The target is a ricin B lectin domain-containing protein from Hydnomerulius pinastri MD-312.

Target sequence: MSVTIPTGTYLIKNANDGSYMTVANTGGAGIAVTLDYGTNTSGEIWNVTPTANGGYTIQNYGNGYFLTPSGTGVTTEDANHTWLIPTNSQIVYTFSIQDASSVANGLGMDSQTTGTPVLYEALSNNDNRQCWYFLAKEPVGA

Starting minibinder: SLEDFIDSLSDDAADKLRKMLSPSGGGFEVIDFEIESDGSISGLLIATRDGDEYYVRYFLIENEDSVDELLFPIYADSEDEAREKFDERISEL

Structure prediction before any mutation:
Amino acid sequence: MSVTIPTGTYLIKNANDGSYMTVANTGGAGIAVTLDYGTNTSGEIWNVTPTANGGYTIQNYGNGYFLTPSGTGVTTEDANHTWLIPTNSQIVYTFSIQDASSVANGLGMDSQTTGTPVLYEALSNNDNRQCWYFLAKEPVGA
Amino acid sequence: SLEDFIDSLSDDAADKLRKMLSPSGGGFEVIDFEIESDGSISGLLIATRDGDEYYVRYFLIENEDSVDELLFPIYADSEDEAREKFDERISEL
Repeated sequence: MSVTIPTGTYLIKNANDGSYMTVANTGGAGIAVTLDYGTNTSGEIWNVTPTANGGYTIQNYGNGYFLTPSGTGVTTEDANHTWLIPTNSQIVYTFSIQDASSVANGLGMDSQTTGTPVLYEALSNNDNRQCWYFLAKEPVGA
Repeated sequence: SLEDFIDSLSDDAADKLRKMLSPSGGGFEVIDFEIESDGSISGLLIATRDGDEYYVRYFLIENEDSVDELLFPIYADSEDEAREKFDERISEL
């Protein structure tokens, strides 16, 4: 099942506990992406833009760098990276965030939320930690 | 009914939803809507006309206090196009 995600700015909320993808320090490339409960900062807002191949780039609004796998986690980097964002039937209205270049892998939360890294891990079809809401968010001031 | 659904939300959430549906504050006309629930979570798909602009919008209601727009609106040029896009999106749910 496929739903087209319109180009725009989003909060990316984990359905397991309601935490948001964020970059706590927006001061450069290579910053780890973490989960935290909403801080109303530009680091929690993501530009999601379709690519020609049915994937998406996911760019941090606060620092302008792109969501990219890095070891067992993710960072924001200067070069873009393509993700697939298919619907996830484990939780209604959610999506997986799947690496377009390694489709067995994608994003999930750690067992702990506050300040912890987003994990780059093998995808499972029954894991609430890998279910994400994409919520429309108008950026404030920037 | 749509109004019964909105009345089931907290005052703050209901106010937020009405403002999101009519950002101009001038009111809107409902063309069609569908409310689907799975446990405590509800989705509201709604097609509206606000002035000369037509929208198909999707809202996530995780509980009576929480309303967020799920994905950005789809725009349409006419009521007929809005109904067509509404029907297409309903099949994606």

All structures and outcomes here are computed predictions, untested by experiment.

## Mutant 1: L71F

The starting design is the first template, meaning the best design so far. How does L71F, in a binder loop, affect it?

Prediction: Affinity falls. Leu71 nestles against the target's Ile5, Pro6 and Phe95 and makes a backbone hydrogen bond with Phe134. The mutant cannot be placed reliably, perhaps because the rigid ring fits poorly.

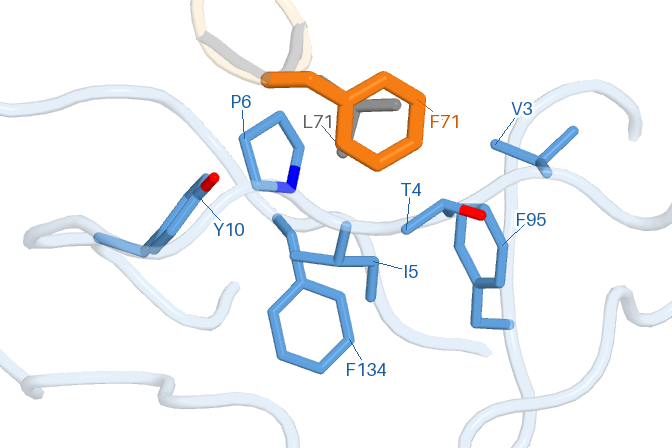
L71F near the target's Ile5, Pro6, Phe95 and Phe134, with the old side chain gray, the new one orange and target residues blue. Throughout, dashed lines are the polar contacts of just the one model drawn; the description keeps to bonds found in a majority of the models.

## Mutant 2: L60S

What does L60S do in the binder's third strand?

Prediction: It is highly damaging. Leu60 lies against the target's Tyr93 and Tyr133. Small, polar serine probably cannot cover those rings, and no dependable complex emerges.

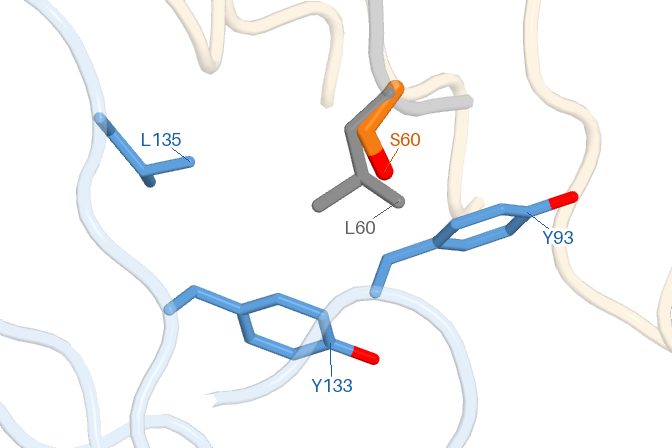
L60S overlaid on the template's pose, with the target's Tyr93, Tyr133 and Leu135.

## Mutant 3: Y58I

How does Y58I fare on the same strand?

Prediction: It boosts binding and becomes the template. Both side chains touch the target's Tyr93. The binder's Leu70 gains Tyr133 and Leu93 gains Tyr93, while Glu36, Ile41 and Leu60 lose contacts with Tyr93. The smaller, strand-friendly isoleucine may let its neighbours settle differently.

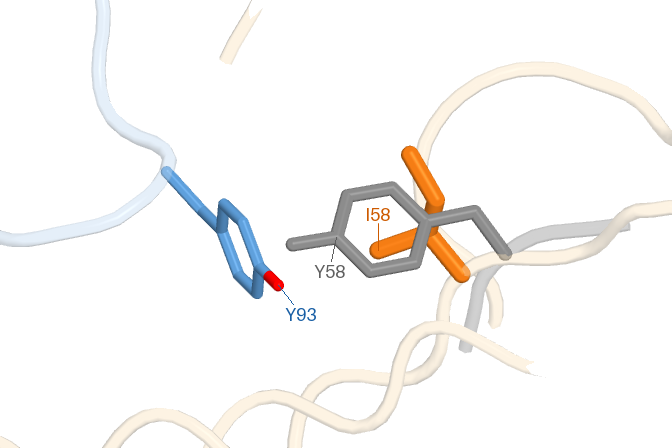
Y58I beside the target's Tyr93.

## Mutant 4: E69V

What follows from the loop mutation E69V?

Prediction: Affinity falls steeply. Glu69 forms a backbone hydrogen bond with the target's Ala136. Valine could in principle keep it, but its branching may distort the loop. The mutant's position is too uncertain to tell.

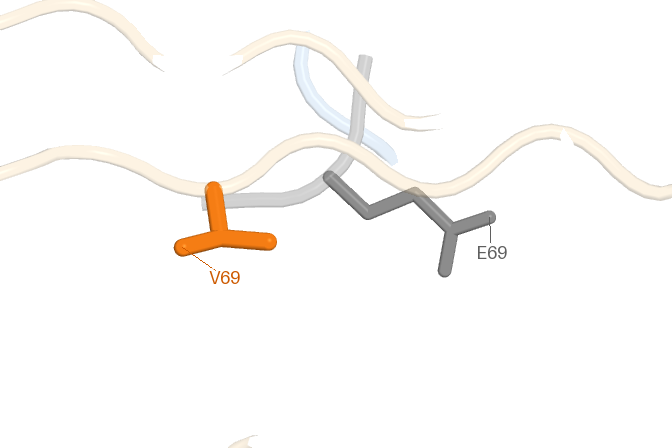
E69V overlaid on the template's pose, with no target residue near enough to draw.

## Mutant 5: D68E

Does lengthening a loop side chain with D68E matter?

Prediction: It is tolerated, and the template stays. Glutamate keeps aspartate's charge and its contact with the target's Leu135. A new hydrogen bond from the binder's Glu88 to Ser2 brings no clear benefit.

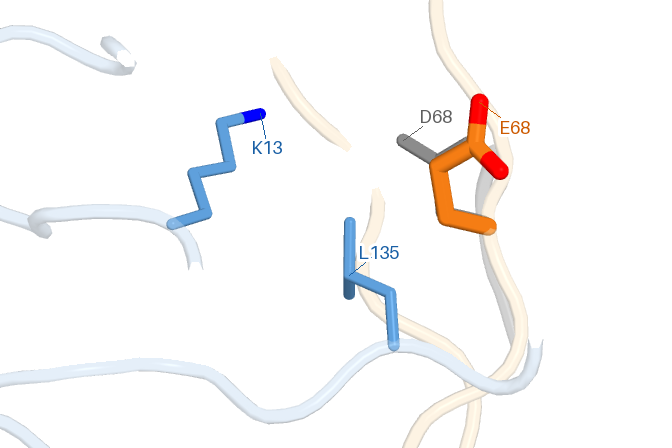
D68E near the target's Lys13 and Leu135.

## Mutant 6: D68Y

And D68Y at the same position?

Prediction: Binding is greatly diminished. Aspartate rests against the target's Leu135, whereas the tyrosine mutant finds no convincing placement. Since glutamate is accepted, added bulk or lost charge may be responsible.

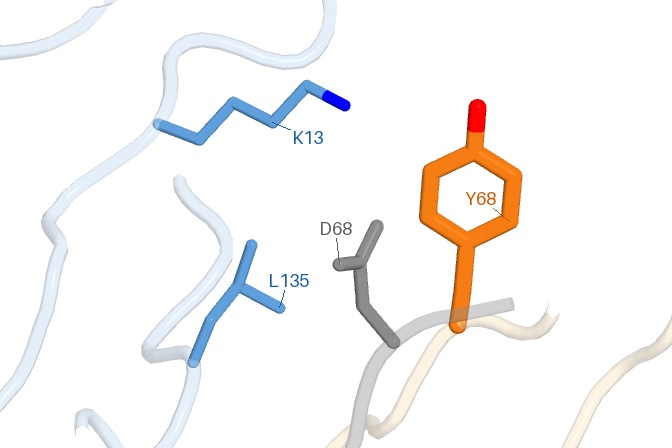
D68Y near the target's Lys13 and Leu135.

## Mutant 7: L71Y

How does the loop respond to L71Y?

Prediction: The mutation is damaging. Tyrosine keeps the backbone bond to the target's Phe134 but trades Ile5 and Pro6 for Val3 and Phe95. The binder's Glu92 reaches Met1, while Leu70 loses Tyr133. The ring seems unable to sit where leucine does.

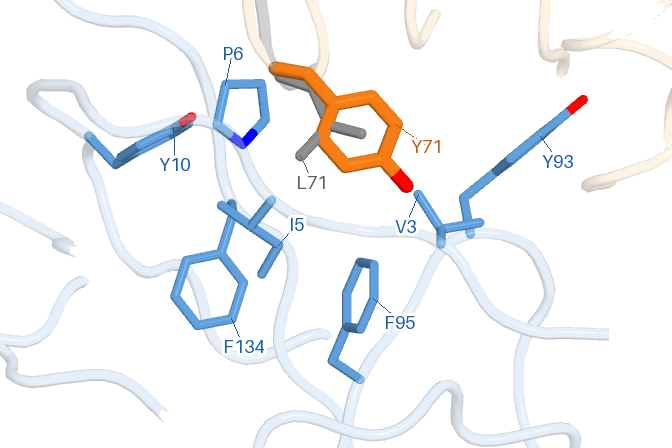
L71Y among the target's Val3, Ile5, Pro6, Phe95 and Phe134.

## Mutant 8: L44F

What happens with L44F in the binder's second strand?

Prediction: Affinity drops sharply. Leu44 only grazes the target's Tyr93, yet the mutant has no trustworthy binding arrangement. So slight a contact does not explain this; the ring may disturb the binder's own structure.

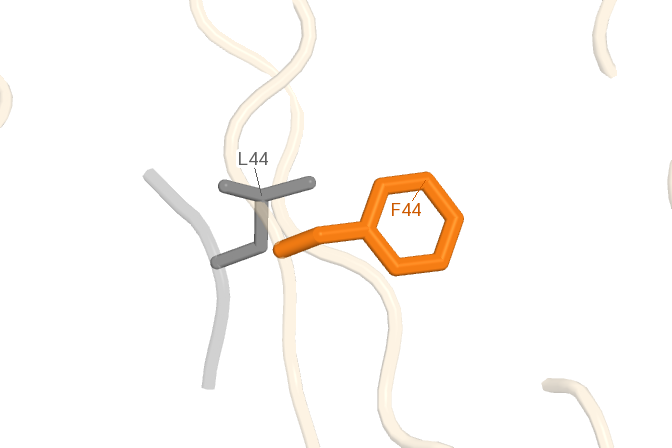
L44F, with no target residue near enough to draw.

## Mutant 9: F72Q

What comes of making a loop residue polar with F72Q?

Prediction: It is advantageous and gives the next template. Phenylalanine lies across the target's Gly8, Thr9, Tyr10 and Ala136. Glutamine touches Pro6 and Tyr10 and hydrogen-bonds to the Thr9 backbone, suggesting that exposed backbone here welcomes a polar partner. The binder's Glu69 also gains contact with Ala136, though Leu70 loses Tyr133 and Leu93 loses Tyr93.

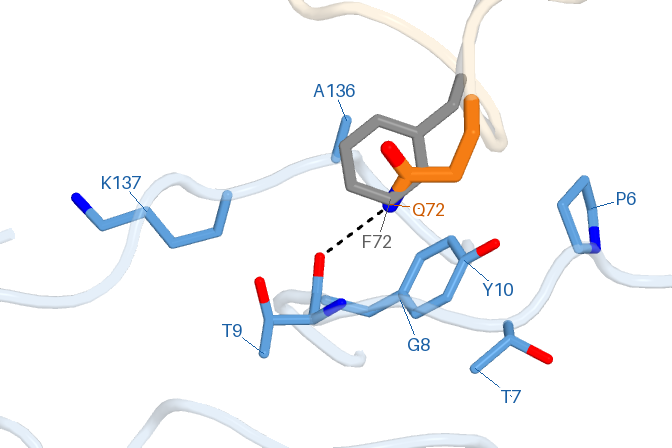
F72Q near the target's Pro6, Gly8, Thr9, Tyr10 and Ala136.

## Mutant 10: L70I

Does L70I, also in this loop, make a difference?

Prediction: Affinity holds steady, and Leu70 stays. Isoleucine adds the target's Tyr133 to leucine's contact with Tyr93. The binder's Ile58 and Leu93 also meet Tyr93, but Asp38 loses Val92. Either hydrophobic shape appears to serve.

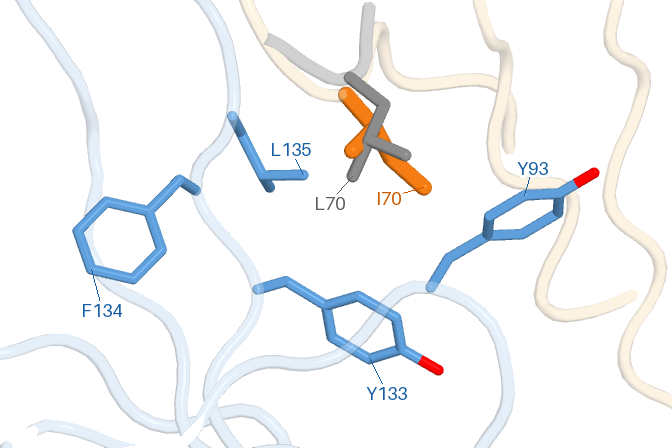
L70I beside the target's Tyr93 and Tyr133.

## Mutant 11: E92D

What about E92D in the binder's third helix?

Prediction: It is tolerated but not adopted. Contact moves from the target's Met1 to Val3, suggesting that this end of the target accommodates either length of acidic side chain.

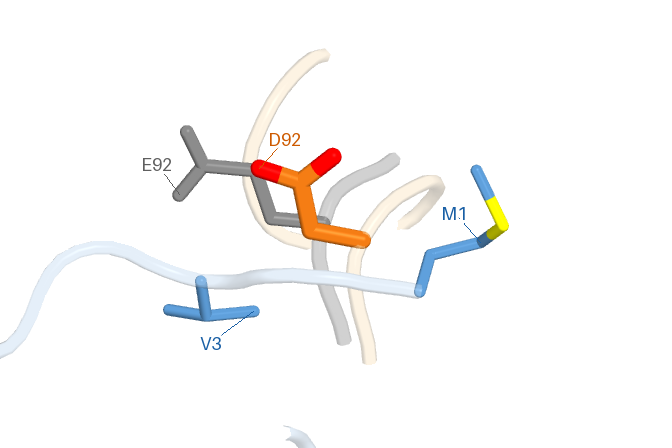
E92D near the target's Met1 and Val3.

## Mutant 12: L71I

How does the isomer swap L71I turn out?

Prediction: It diminishes binding. Isoleucine retains the target's Phe95 and the backbone bond to Phe134 but loses Ile5. New contacts from the binder's Leu70, Gln72 and Arg89 do not compensate. Shape evidently matters as well as hydrophobicity.

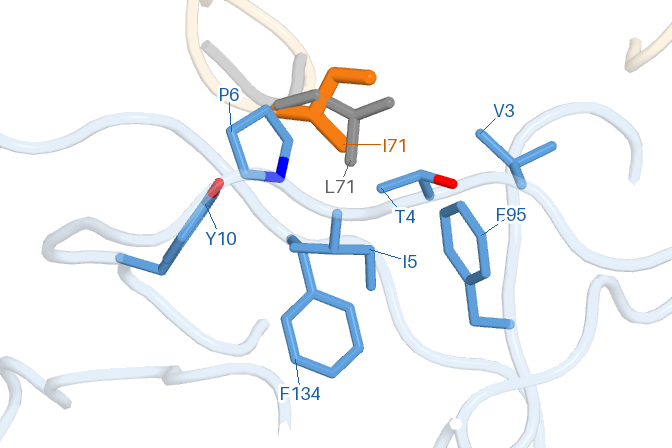
L71I among the target's Ile5, Phe95 and Phe134.

## Mutant 13: I41V

What is the effect of I41V in the second strand?

Prediction: Affinity is essentially unchanged, so the template stands. Isoleucine brushes the target's Tyr133, and valine brushes Tyr93 and Tyr133. Such light contact probably makes the missing methyl group unimportant.

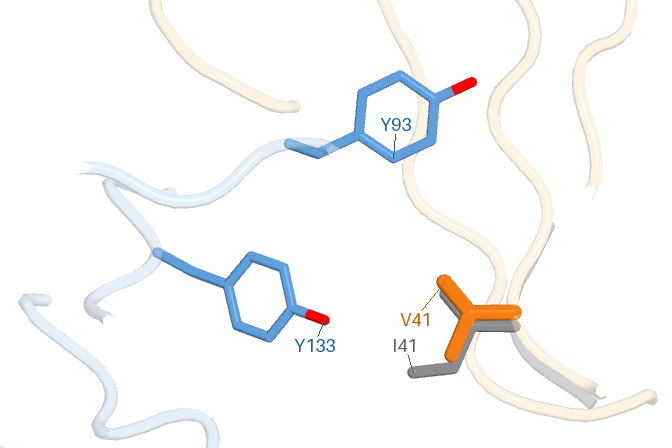
I41V near the target's Tyr93 and Tyr133.

## Mutant 14: R89I

What does removing a helix charge with R89I do?

Prediction: Affinity rises, and this mutant becomes the template. Arginine skims the target's Val3 and Thr4, while isoleucine makes no lasting contact. The benefit may be indirect: the binder's Leu71 gains Pro6 and Tyr10, and Gln72 adds a hydrogen bond from its backbone to Tyr10.

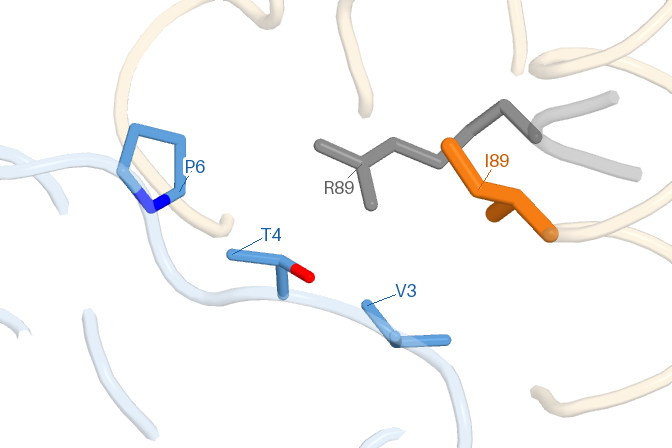
R89I near the target's Val3, Thr4 and Pro6.

## Mutant 15: E92Q

How does E92Q fare on the same helix?

Prediction: It is neutral, and Glu92 stays. Glutamine keeps the target's Ser2 and Val3, adds Met1 and hydrogen-bonds to the Val3 backbone. The charge seems dispensable, and extra contacts at this possibly mobile chain end earn little.

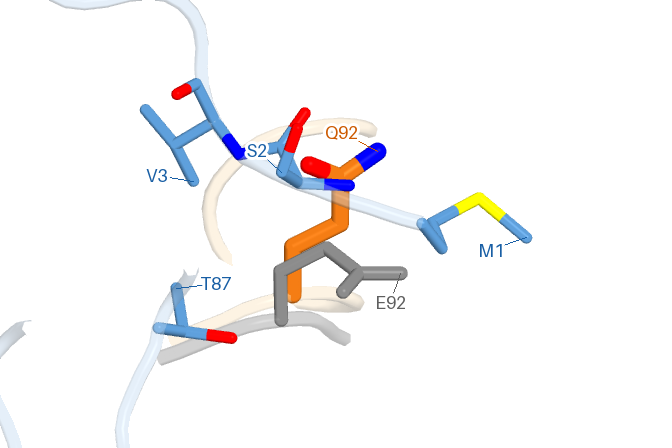
E92Q beside the target's Met1, Ser2 and Val3.

## Mutant 16: L71Q

What results from the polar loop mutation L71Q?

Prediction: It is damaging. Glutamine keeps the target's Phe95 and the backbone bond to Phe134 but gives up Ile5, Pro6 and Tyr10. Among other shifts, the binder's Gln72 loses its bond to Thr9. An amide likely suits this hydrophobic patch poorly.

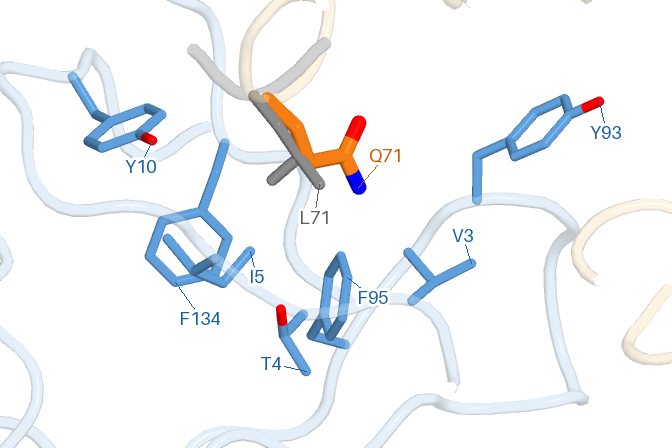
L71Q among the target's Ile5, Tyr10, Phe95 and Phe134.

## Mutant 17: L60F

What does an aromatic ring do in the third strand, with L60F?

Prediction: It severely diminishes binding. Leucine spans the target's Tyr93 and Tyr133, but phenylalanine meets only Tyr133. Together with the serine result, this suggests a need for a medium-sized hydrophobic side chain.

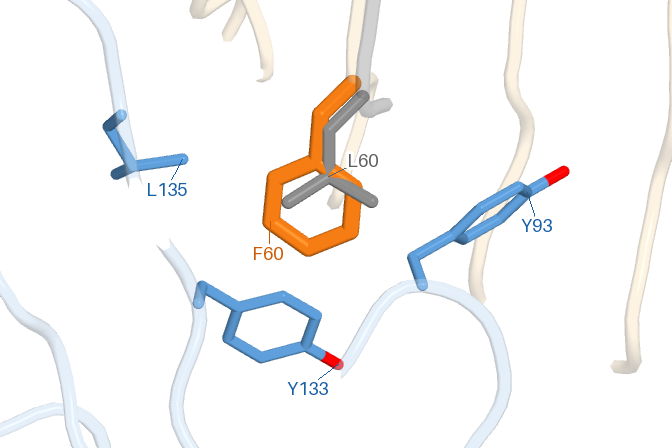
L60F near the target's Tyr93, Tyr133 and Leu135.

## Mutant 18: E36S

How does E36S affect the first strand?

Prediction: Affinity falls, so the template stays. Both residues hydrogen-bond to the target's Tyr93, leaving no obvious local cause. Farther away, the binder's Leu71 loses Pro6 and Tyr10, and Gln72 loses its backbone bond to Tyr10, hinting at a shift of the whole binder.

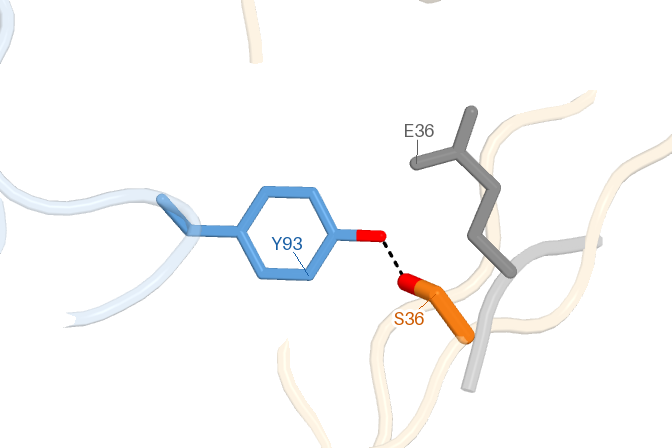
E36S beside the target's Tyr93.

## What the target wants

The best design carries Y58I, F72Q and R89I. Its interface is modelled with confidence, and it is predicted to bind far better than the start.

Final minibinder: SLEDFIDSLSDDAADKLRKMLSPSGGGFEVIDFEIESDGSISGLLIATRDGDEYYVRIFLIENEDSVDELLQPIYADSEDEAREKFDEIISEL

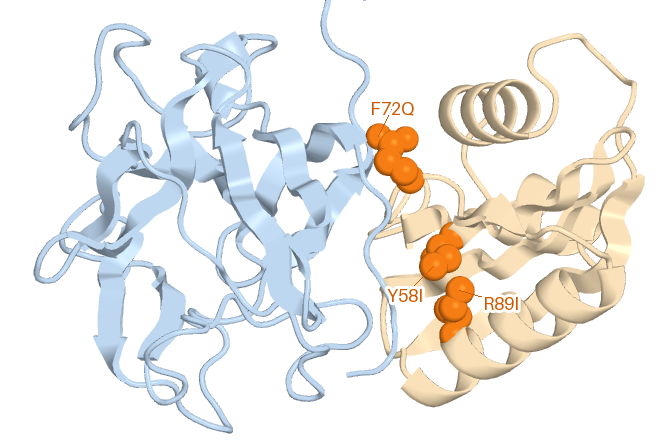
The final complex, with the target pale blue, the binder pale orange and side chains that differ from the start as orange spheres.

The predictions favor a binder loop that pairs with the target's backbone, Glu69 with Ala136 and Leu71 with Phe134. Leucine at 71 fits the patch of Ile5, Pro6, Tyr10 and Phe95 better than the aromatic, isomeric or polar replacements tried. Next door, glutamine at 72 offers a hydrogen bond to the Thr9 backbone.

Around the target's Tyr93 and Tyr133, they favor medium-sized aliphatic side chains on the binder: leucine at 60, isoleucine at 58, and either at 70. Glutamate is preferred to serine at 36, an acidic residue to tyrosine at 68, and isoleucine to arginine at 89. The binder's Glu62 forms a salt bridge with Lys13, though its importance is untested. Positions 41 and 92 accept conservative changes.

Above all, the predictions argue against aromatic rings at binder positions 44, 60 and 68, serine at 60 and valine at 69.